# A nanobody against a bacterial anti-sigma factor antagonist

The nanobody covers a largely helical surface of its target, a bacterial anti-sigma factor antagonist. Exposed hydrophobic side chains occupy the middle of this surface, with charged and polar groups around them.

Target sequence: MEIVTKKEKGAVVVLLNGKLDAGSSPELEKEIDKIAAEGEKHLILDLAQLSYISSAGLRVILAGSKKLKNKQGSLYVSALGSMVREVFEVSGFSSIIPIFPSSDEALKKIG

Starting binder sequence: QVQLVESGGGLVQPGRSLRLSCAASGYTISLAQTAWYRQAPGKQRELVASIIPFIGTSYADSVKGRFTISRDNGKNTVYLQMNSLKPEDTAVYYCNVANKRYWGQGTQVTVSS

Computed backbone of the complex, before any changes:
């Protein structure tokens, strides 16, 4: 899985490319921890290029959401493809994590 | 073919307990939201209890401390333990899996002296 991190005005956008599974989840966890430690409060996970998410991936996203909430921030999710959107909906995560059609829409709401 | 089969309903006196079960087939519940809803005569269906994977459980205020939702992923089954039952708990109880997507047929719970 490839991770691209871009600093924007008011938030950090993290783009994921590939599959978020047990093998790739530690890399995302480390990136989220780094961003939170740097004092960033708003993190957008751009999932446009994400083709698959496992239980390990869901746990990392949830842990990241909690970590940013503890620092008076938030984790947002954007650009869900149909398969990953299905996983978020059936799990009930869509009621807990803010979801936007695109990272640009999420940035507008933050900023 | 997804099927949810509820059991454990019945007629009981106030203060007694019931345990509802919902066995799922054709769908693996481990990563899905699971829930119990209920509908009393003349009322809208309401959420009673839910489990969101990795987050935990949630309860309607009217049942907190008396009802416990749980599940056994190995048996693909969700449960509702209902203690200290009151006449107000009288309703048809529905199992729900995958965030309102799949529903059981309902099981009647009647609490009356």
């Amino acid at each position: 899985m490839e991770i691209v991190t871009k600093k924007e005005k008011g938030a950090v956008v993290v783009l994921l490319n590939g599959k978020l599974d047990a093998g790739s989840s530690p890399e995302l966890e480390k990136e989220i921890d780094k961003i939170a430690a740097e004092g960033e409060k708003h993190l957008i996970l751009d999932l446009a290029q994400l083709s698959y998410i496992s239980s390990a991936g869901l746990r990392v996203i949830l842990a990241g959401s909690k970590k940013l909430k503890n620092k008076q921030g938030s984790l947002y999710v954007s650009a869900l493809g149909s398969m990953v959107r299905e996983v978020f909906e059936v799990s009930g995560f869509s009621s807990i994590i803010p979801i936007f059609p695109s990272s640009d829409e999420a940035l507008k709401k933050i900023g | 073919q997804v099927q949810l089969v509820e059991s454990g309903g019945g007629l009981v006196q106030p203060g007694r307990s019931l345990r509802l079960s919902c066995a799922a087939s054709g769908y693996t519940i481990s990563l899905a939201q699971t829930a119990w809803y209920r509908q009393a005569p003349g009322k809208q269906r309401e959420l009673v209890a839910s489990i969101i994977p990795f987050i935990g459980t949630s309860y309607a205020d009217s049942v907190k401390g008396r009802f416990t939702i749980s599940r056994d992923n190995g048996k693909n089954t969700v449960y509702l333990q209902m203690n200290s039952l009151k006449p107000e708990d009288t309703a048809v109880y529905y199992c729900n899996v995958a965030n309102k997507r799949y529903w059981g047929q309902g099981t009647q719970v009647t609490v009356s002296s």

Residues are numbered sequentially along each chain, without an antibody numbering scheme. All structures and outcomes here are model predictions, untested by experiment.

Initially, binder CDR2 residues I52, F54 and I55 cover target S55, R59, L62, F93 and I96. In CDR1, L31 rests on target S55, and Q33 forms a backbone-to-backbone hydrogen bond with target V90. In CDR3, N99 hydrogen-bonds to the backbone of target E89, while R101 forms salt bridges with target E86 and E89. Each design modifies the baseline, meaning the best binder up to that point.

## The hydrophobic patch and the V90 edge

The Y27W+P53I+F54W form of the binder is predicted to grip the target far less tightly than the starting sequence. Binder Y27 and P53 make only glancing contacts beforehand, whereas F54 lies against target S55, R59 and F93. An indole may be too large there, but the variant has no reliable pose in which to check this.

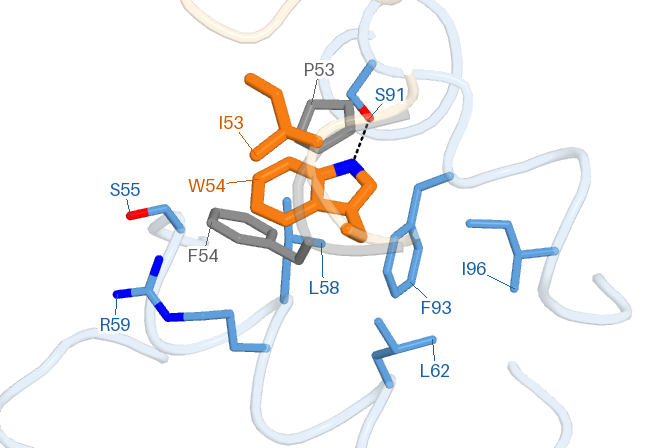
Binder replacements F54W and P53I near target S55, R59 and F93, with old side chains gray, new ones orange and target residues blue. Here and below, any dashes link polar atoms that lie close in one sampled model; only those that persist from model to model count as bonds in the text.

Q33K+I55W+A98G on the binder raises predicted binding, and this design becomes the baseline. In CDR1, K33 preserves the backbone bond to target V90 and adds target S91 to its contact with G92. W55 covers target L62 and I96, as isoleucine does, while G98 gives up most of alanine's contact with target V90. The added lysine contact may help, although no replacement is isolated.

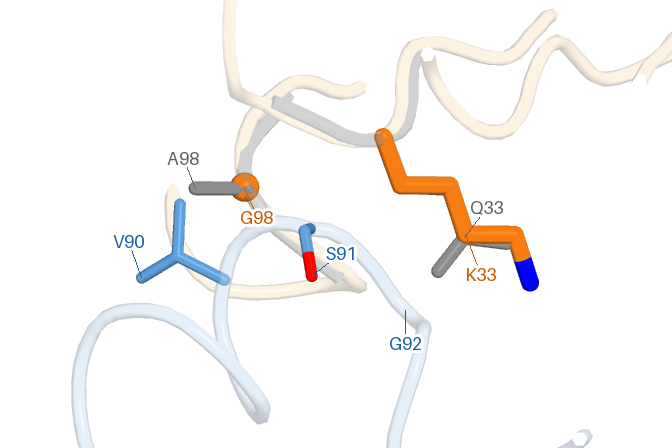
Binder Q33K and A98G beside target V90, S91 and G92.

With L31N+A32S+R101K in place, the target is predicted to be engaged less well than by the baseline. Binder N31 still rests on target S55, and S32, like alanine, just brushes target V90 and S91. K101 keeps the salt bridge to target E86 but loses arginine's contact with V90. That loss or the greater polarity of CDR1 could be responsible.

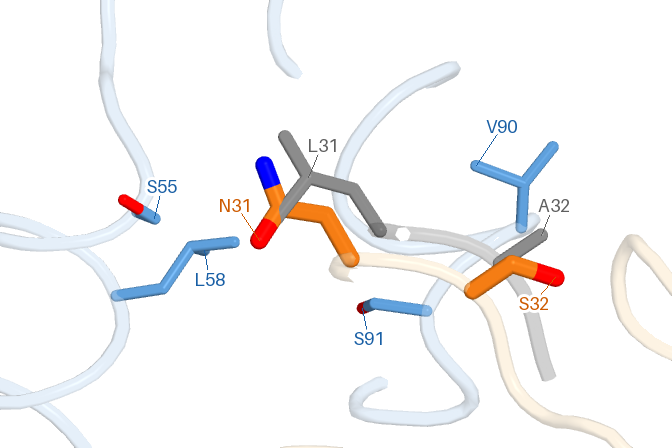
Binder L31N and A32S with target S55, V90 and S91.

For I52Y+P53I+N99H, the prediction is a large regression from the baseline, with no dependable placement on the target. In the baseline, binder I52 sits against target F93 and I96, P53 against S91, and N99 bonds to the E89 backbone. Larger rings at positions 52 and 99 could disturb both the hydrophobic fit and the hydrogen-bond geometry.

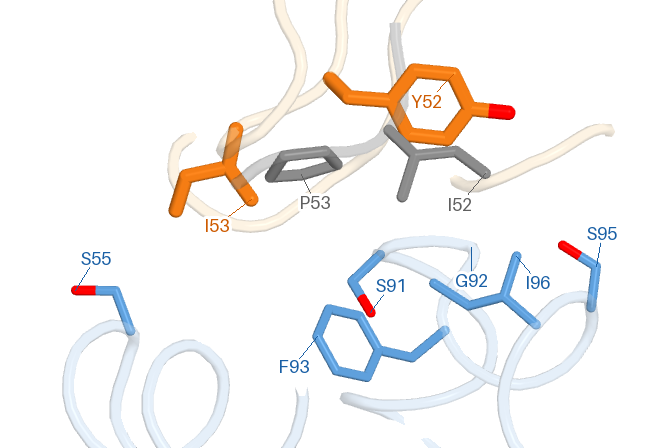
Binder I52Y and P53I near target S91, F93 and I96.

Carrying A32H+F54Y+R101H, the binder is expected to be much weaker than the baseline. H32 presses more closely on target V90 than alanine does, but Y54 loses target L58 while retaining S55 and R59. H101 forfeits both the E86 salt bridge and the V90 contact on the target. Histidine is shorter than arginine and mostly neutral, making it a poor partner for glutamate.

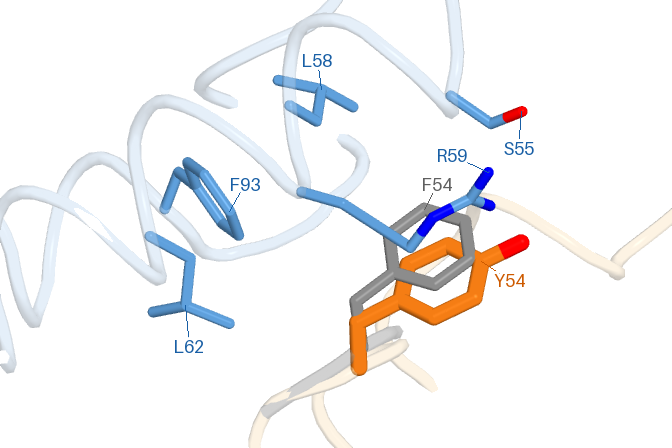
Binder F54Y among target S55, L58 and R59.

The Y27Q+W55E+G98N form is predicted to hold the target far more loosely than the baseline. Binder E55 gains a salt bridge to target K66 and still meets I96, but leaves L62, and binder I52 also loses target I96. N98 moves against target V90, which Q27 no longer reaches. An exposed ion pair may be poor compensation for lost hydrophobic burial.

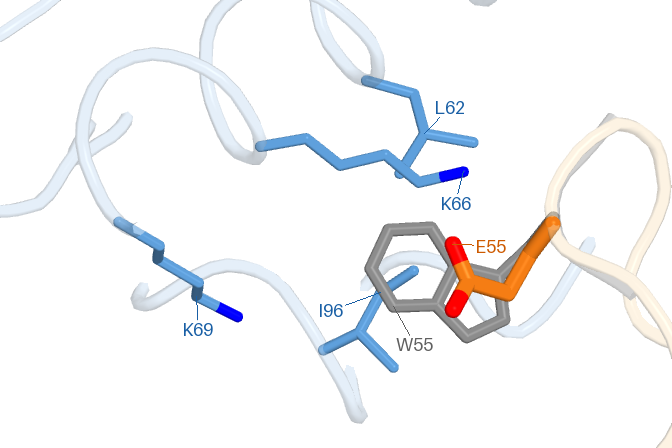
Binder W55E with target L62, K66 and I96.

Y27H+P53K+F54M on the binder sends predicted binding far below the baseline. The replacements remove the F54 ring from target S55, L58 and R59 and put a flexible cation where proline meets target S91. Lysine could be repelled by target R59, and methionine lacks a flat aromatic face, but the pose is too uncertain to confirm either explanation.

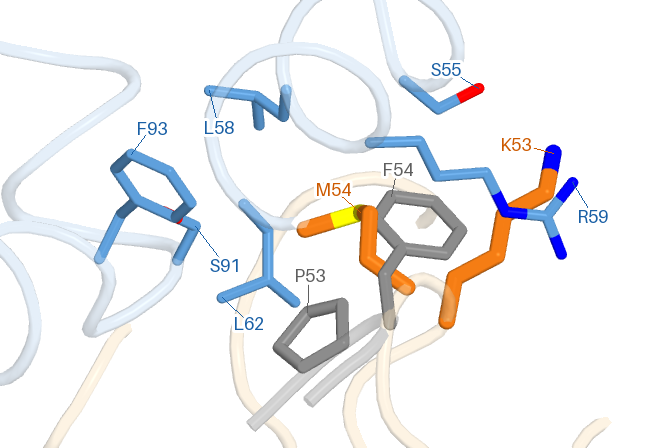
Binder F54M and P53K near target L58, R59 and S91.

## The S91–F93 segment and its neighbors

With Y27R+K33Q+I52L in place, modelled engagement is far poorer than for the baseline. Binder Q33 retains the backbone bond to target V90 and the S91 contact but loses G92. L52 keeps target I96 and loses F93, while both R27 and the unchanged N99 lose contact with target V90. Leucine has the same volume as isoleucine, so the loss of F93 suggests that branching matters at position 52.

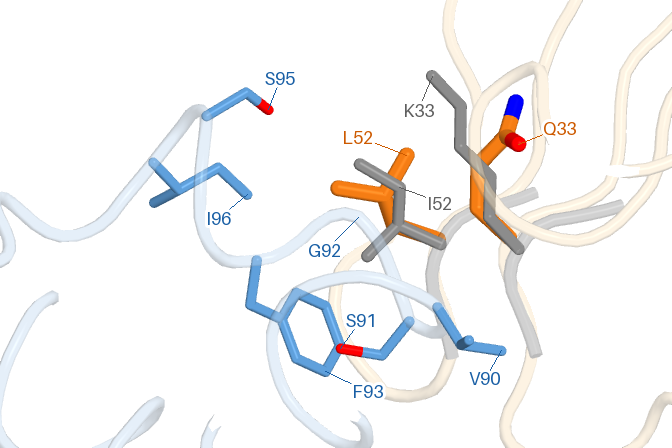
Binder I52L and K33Q alongside target V90, G92, F93 and I96.

A32Q+P53H+R101L gives a steep predicted regression from the baseline, and the complex cannot be modelled with confidence. Binder A32 and P53 are compact residues beside target S91, and both replacements need more room. Leucine at 101 also cannot reproduce arginine's salt bridge to target E86.

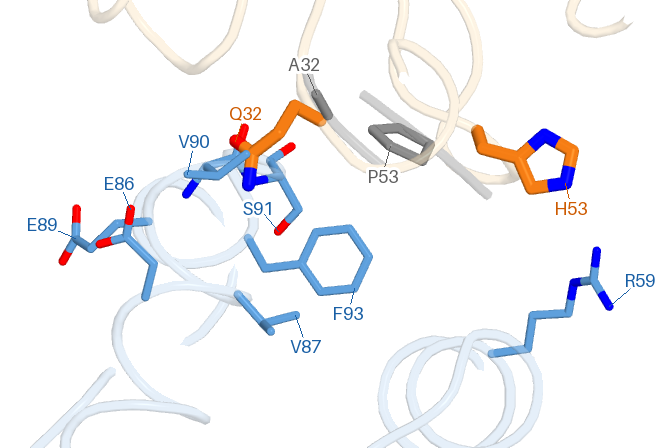
Binder P53H and A32Q, laid onto the earlier design's pose, near target V90, S91 and F93.

Carrying L31H+I52R+G98R, the binder is predicted to be far weaker than the baseline and has no well-defined pose. Histidine replaces the leucine on target S55, while long, charged side chains replace isoleucine on target F93 and I96 and glycine beside V90. Burying those charges against nonpolar groups would probably be costly.

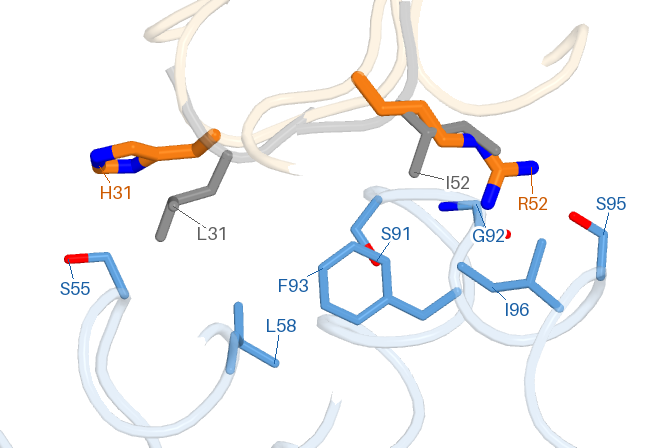
Binder I52R and L31H, overlaid on the earlier design's pose, near target S55, F93 and I96.

The A32V+N99L+R101I form has a much weaker predicted grip than the baseline, again without a trustworthy pose. Valine adds bulk near target V90 and S91. The aliphatic CDR3 side chains can supply neither a hydrogen bond to the target E89 backbone nor a salt bridge to E86, so this edge probably needs polar partners.

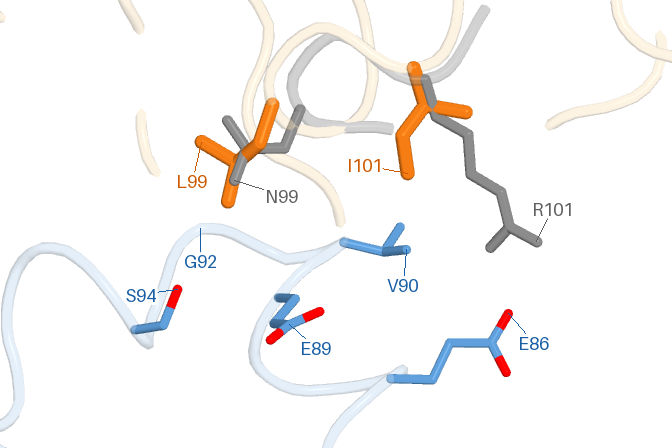
Binder N99L and R101I near target E86, E89 and V90.

K33A+I52L+G98R on the binder sharply lowers predicted binding relative to the baseline. Alanine could in principle keep the backbone bond to target V90, but lacks lysine's reach along S91 and G92. I52L and G98R have each appeared in another strongly disfavored design, and with no credible pose the three effects cannot be separated.

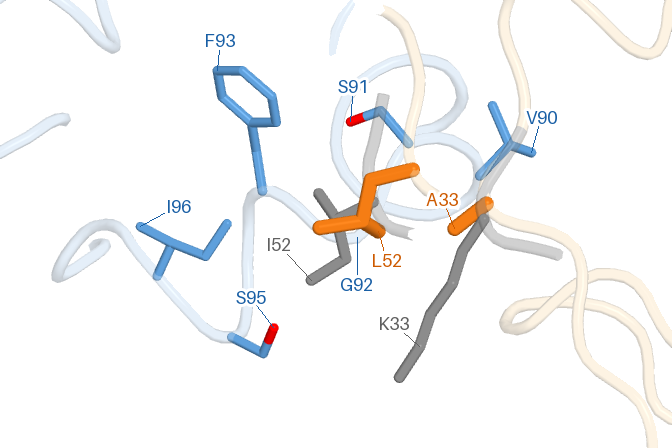
Binder K33A and I52L near target S91, G92 and F93.

With I52L+W55M+N99R in place, the target is expected to be engaged far less well than by the baseline. No convincing arrangement emerges. The CDR2 replacements remain hydrophobic but reshape the cover over target L62, F93 and I96, and arginine may be too long to copy the bond from binder N99 to the target E89 backbone.

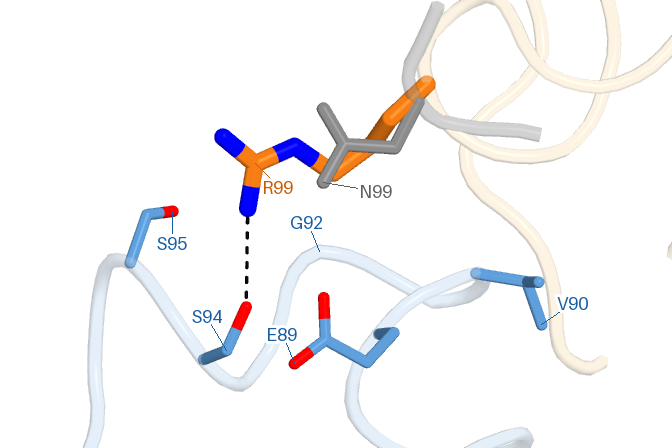
Binder N99R beside target E89 and V90.

## The CDR2 tip and the acidic rim

For W55I+K100G, the prediction is a regression from the baseline. Binder I55 keeps target L62 but loses I96. Elsewhere, binder P53 loses target S91 and F54 gains target F93. Position 100 has no persistent contact with either side chain, so any effect of glycine is probably indirect, perhaps through a more flexible CDR3.

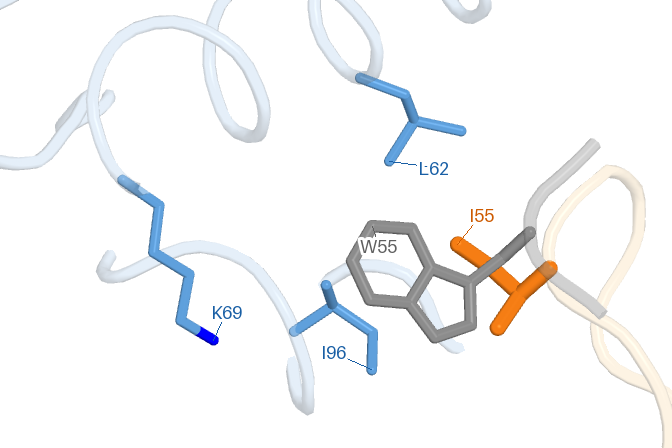
Binder W55I with target L62 and I96.

Carrying S30D+P53I+W55I, the binder is predicted to be stronger than the baseline and takes its place. Here binder I55 reaches both target L62 and I96, so tryptophan is not required for that coverage. I53 trades proline's contact with target S91 for a light touch on F93, and D30, like serine, makes no lasting contact. These contacts do not readily explain the gain. P53I and W55I both occur in earlier disfavored designs, so neither is good or bad regardless of its companions.

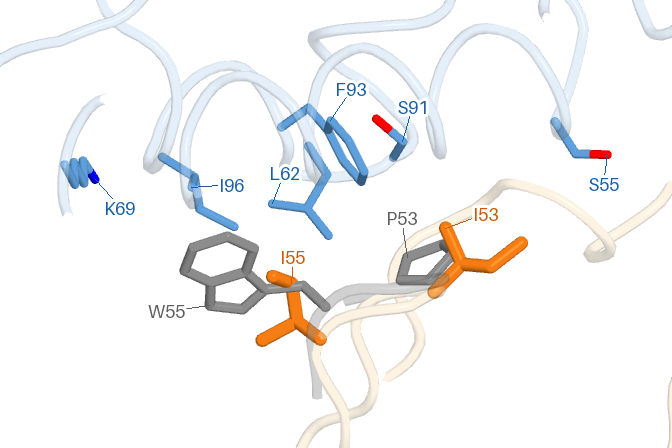
Binder W55I and P53I near target L62, S91, F93 and I96.

The I53H+F54D+R101L form is predicted to grip far less tightly than this new baseline. Binder H53 hydrogen-bonds to target S55, including its backbone, and lies against R59, while D54 forms a salt bridge with R59. However, the phenylalanine contacts with target S55 and L58 disappear, and binder I55 loses target I96. L101 merely grazes target V90, whereas the baseline's arginine pairs with E86 and E89. The new polar bonds apparently cannot offset these losses.

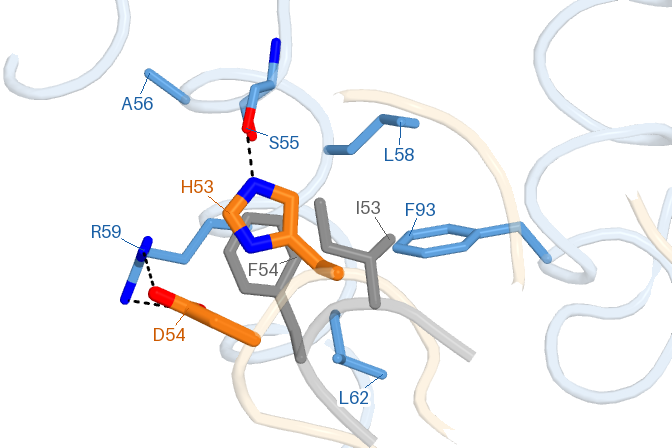
Binder I53H and F54D with target S55, L58 and R59.

I52F+F54D on the binder brings predicted binding far below the baseline. F52 adds target S91 and G92 to the contacts with F93 and I96, and D54 again replaces aromatic packing with a salt bridge to target R59. Neighboring contacts shift: binder L31 gains target V87, I53 gains L58, K33 moves from G92 to S91, and I55 loses I96. Since R101 is retained, the damage can arise from CDR2 replacements alone.

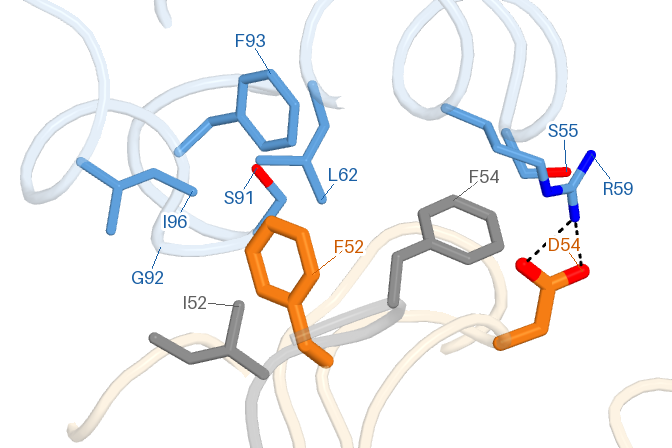
Binder I52F and F54D near target R59, G92, F93 and I96.

With A32I+F54Y+G98E in place, computed engagement is much worse than for the baseline, and the pose is unresolved. Binder A32 and G98 only skim the target around V90. Larger residues could crowd that site, and glutamate would bring negative charge near target E89. Tyrosine also adds a hydroxyl to the ring that lies against target L58.

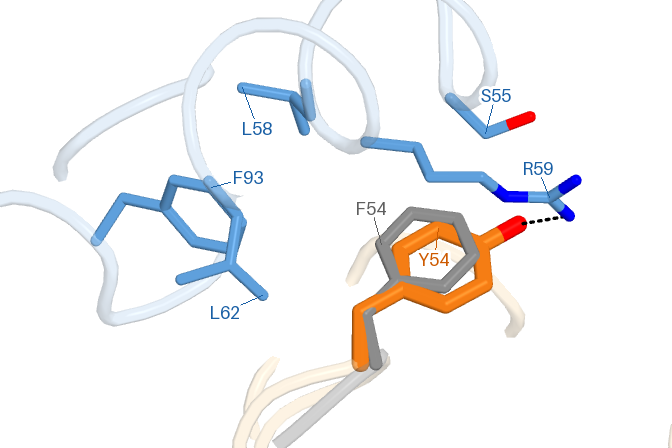
Binder F54Y near target S55, L58 and R59.

I55V+R101K gives a predicted improvement on the baseline and is carried forward. Binder V55 keeps target L62 but no longer reaches I96, and K101 keeps the salt bridge to target E86 but not the one to E89. These losses do not explain the gain, although they suggest that both contacts are dispensable here. The result also shows that R101K need not be the cause of the earlier decline with L31N+A32S+R101K.

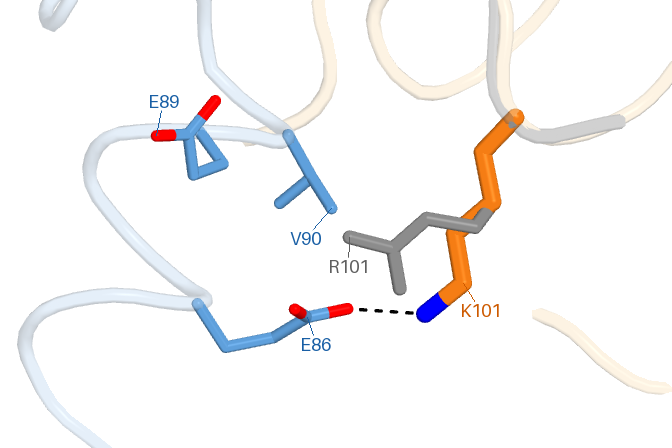
Binder R101K with target E86, E89 and V90.

## The complete interface

The best design overall carries S30D+Q33K+P53I+I55V+A98G+R101K. It is predicted to bind far better than the starting nanobody, and its interface is modelled with confidence.

Final binder sequence: QVQLVESGGGLVQPGRSLRLSCAASGYTIDLAKTAWYRQAPGKQRELVASIIIFVGTSYADSVKGRFTISRDNGKNTVYLQMNSLKPEDTAVYYCNVGNKKYWGQGTQVTVSS

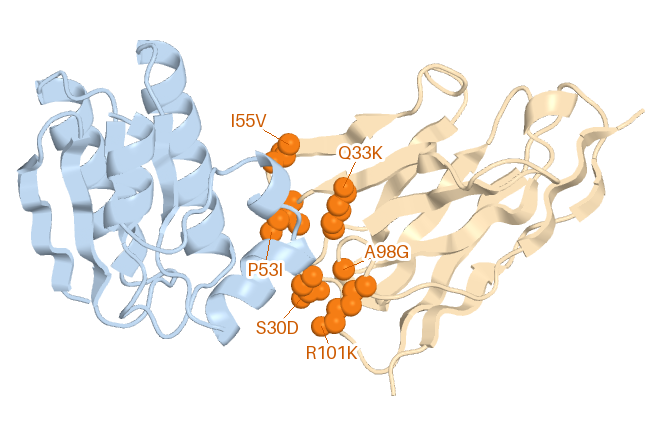
The whole final complex, with the target pale blue, the binder pale orange and side chains that differ from the start as orange spheres.

Because the replacements come in combinations, preferences at single positions are inferences. On the hydrophobic patch, the predictions favor binder I52 against target G92 and F93, and F54 against target S55 and R59. Every design replacing either residue fares far worse, even when the replacement is conservative. Binder position 55 suits a hydrophobic side chain on target L62, where valine is sufficient, and L31 is best retained on target S55.

Along the target's E86–G92 stretch, the predictions favor K33 with its backbone bond to V90, N99 bonded to the E89 backbone, and lysine or arginine at 101 to pair with E86. They also favor keeping binder positions 32 and 98 small and leaving Y27 unchanged. The changes to avoid are added bulk beside target V90, loss of the positive charge facing target E86, and the exchange of CDR2's hydrophobic contacts for salt bridges to target R59 or K66.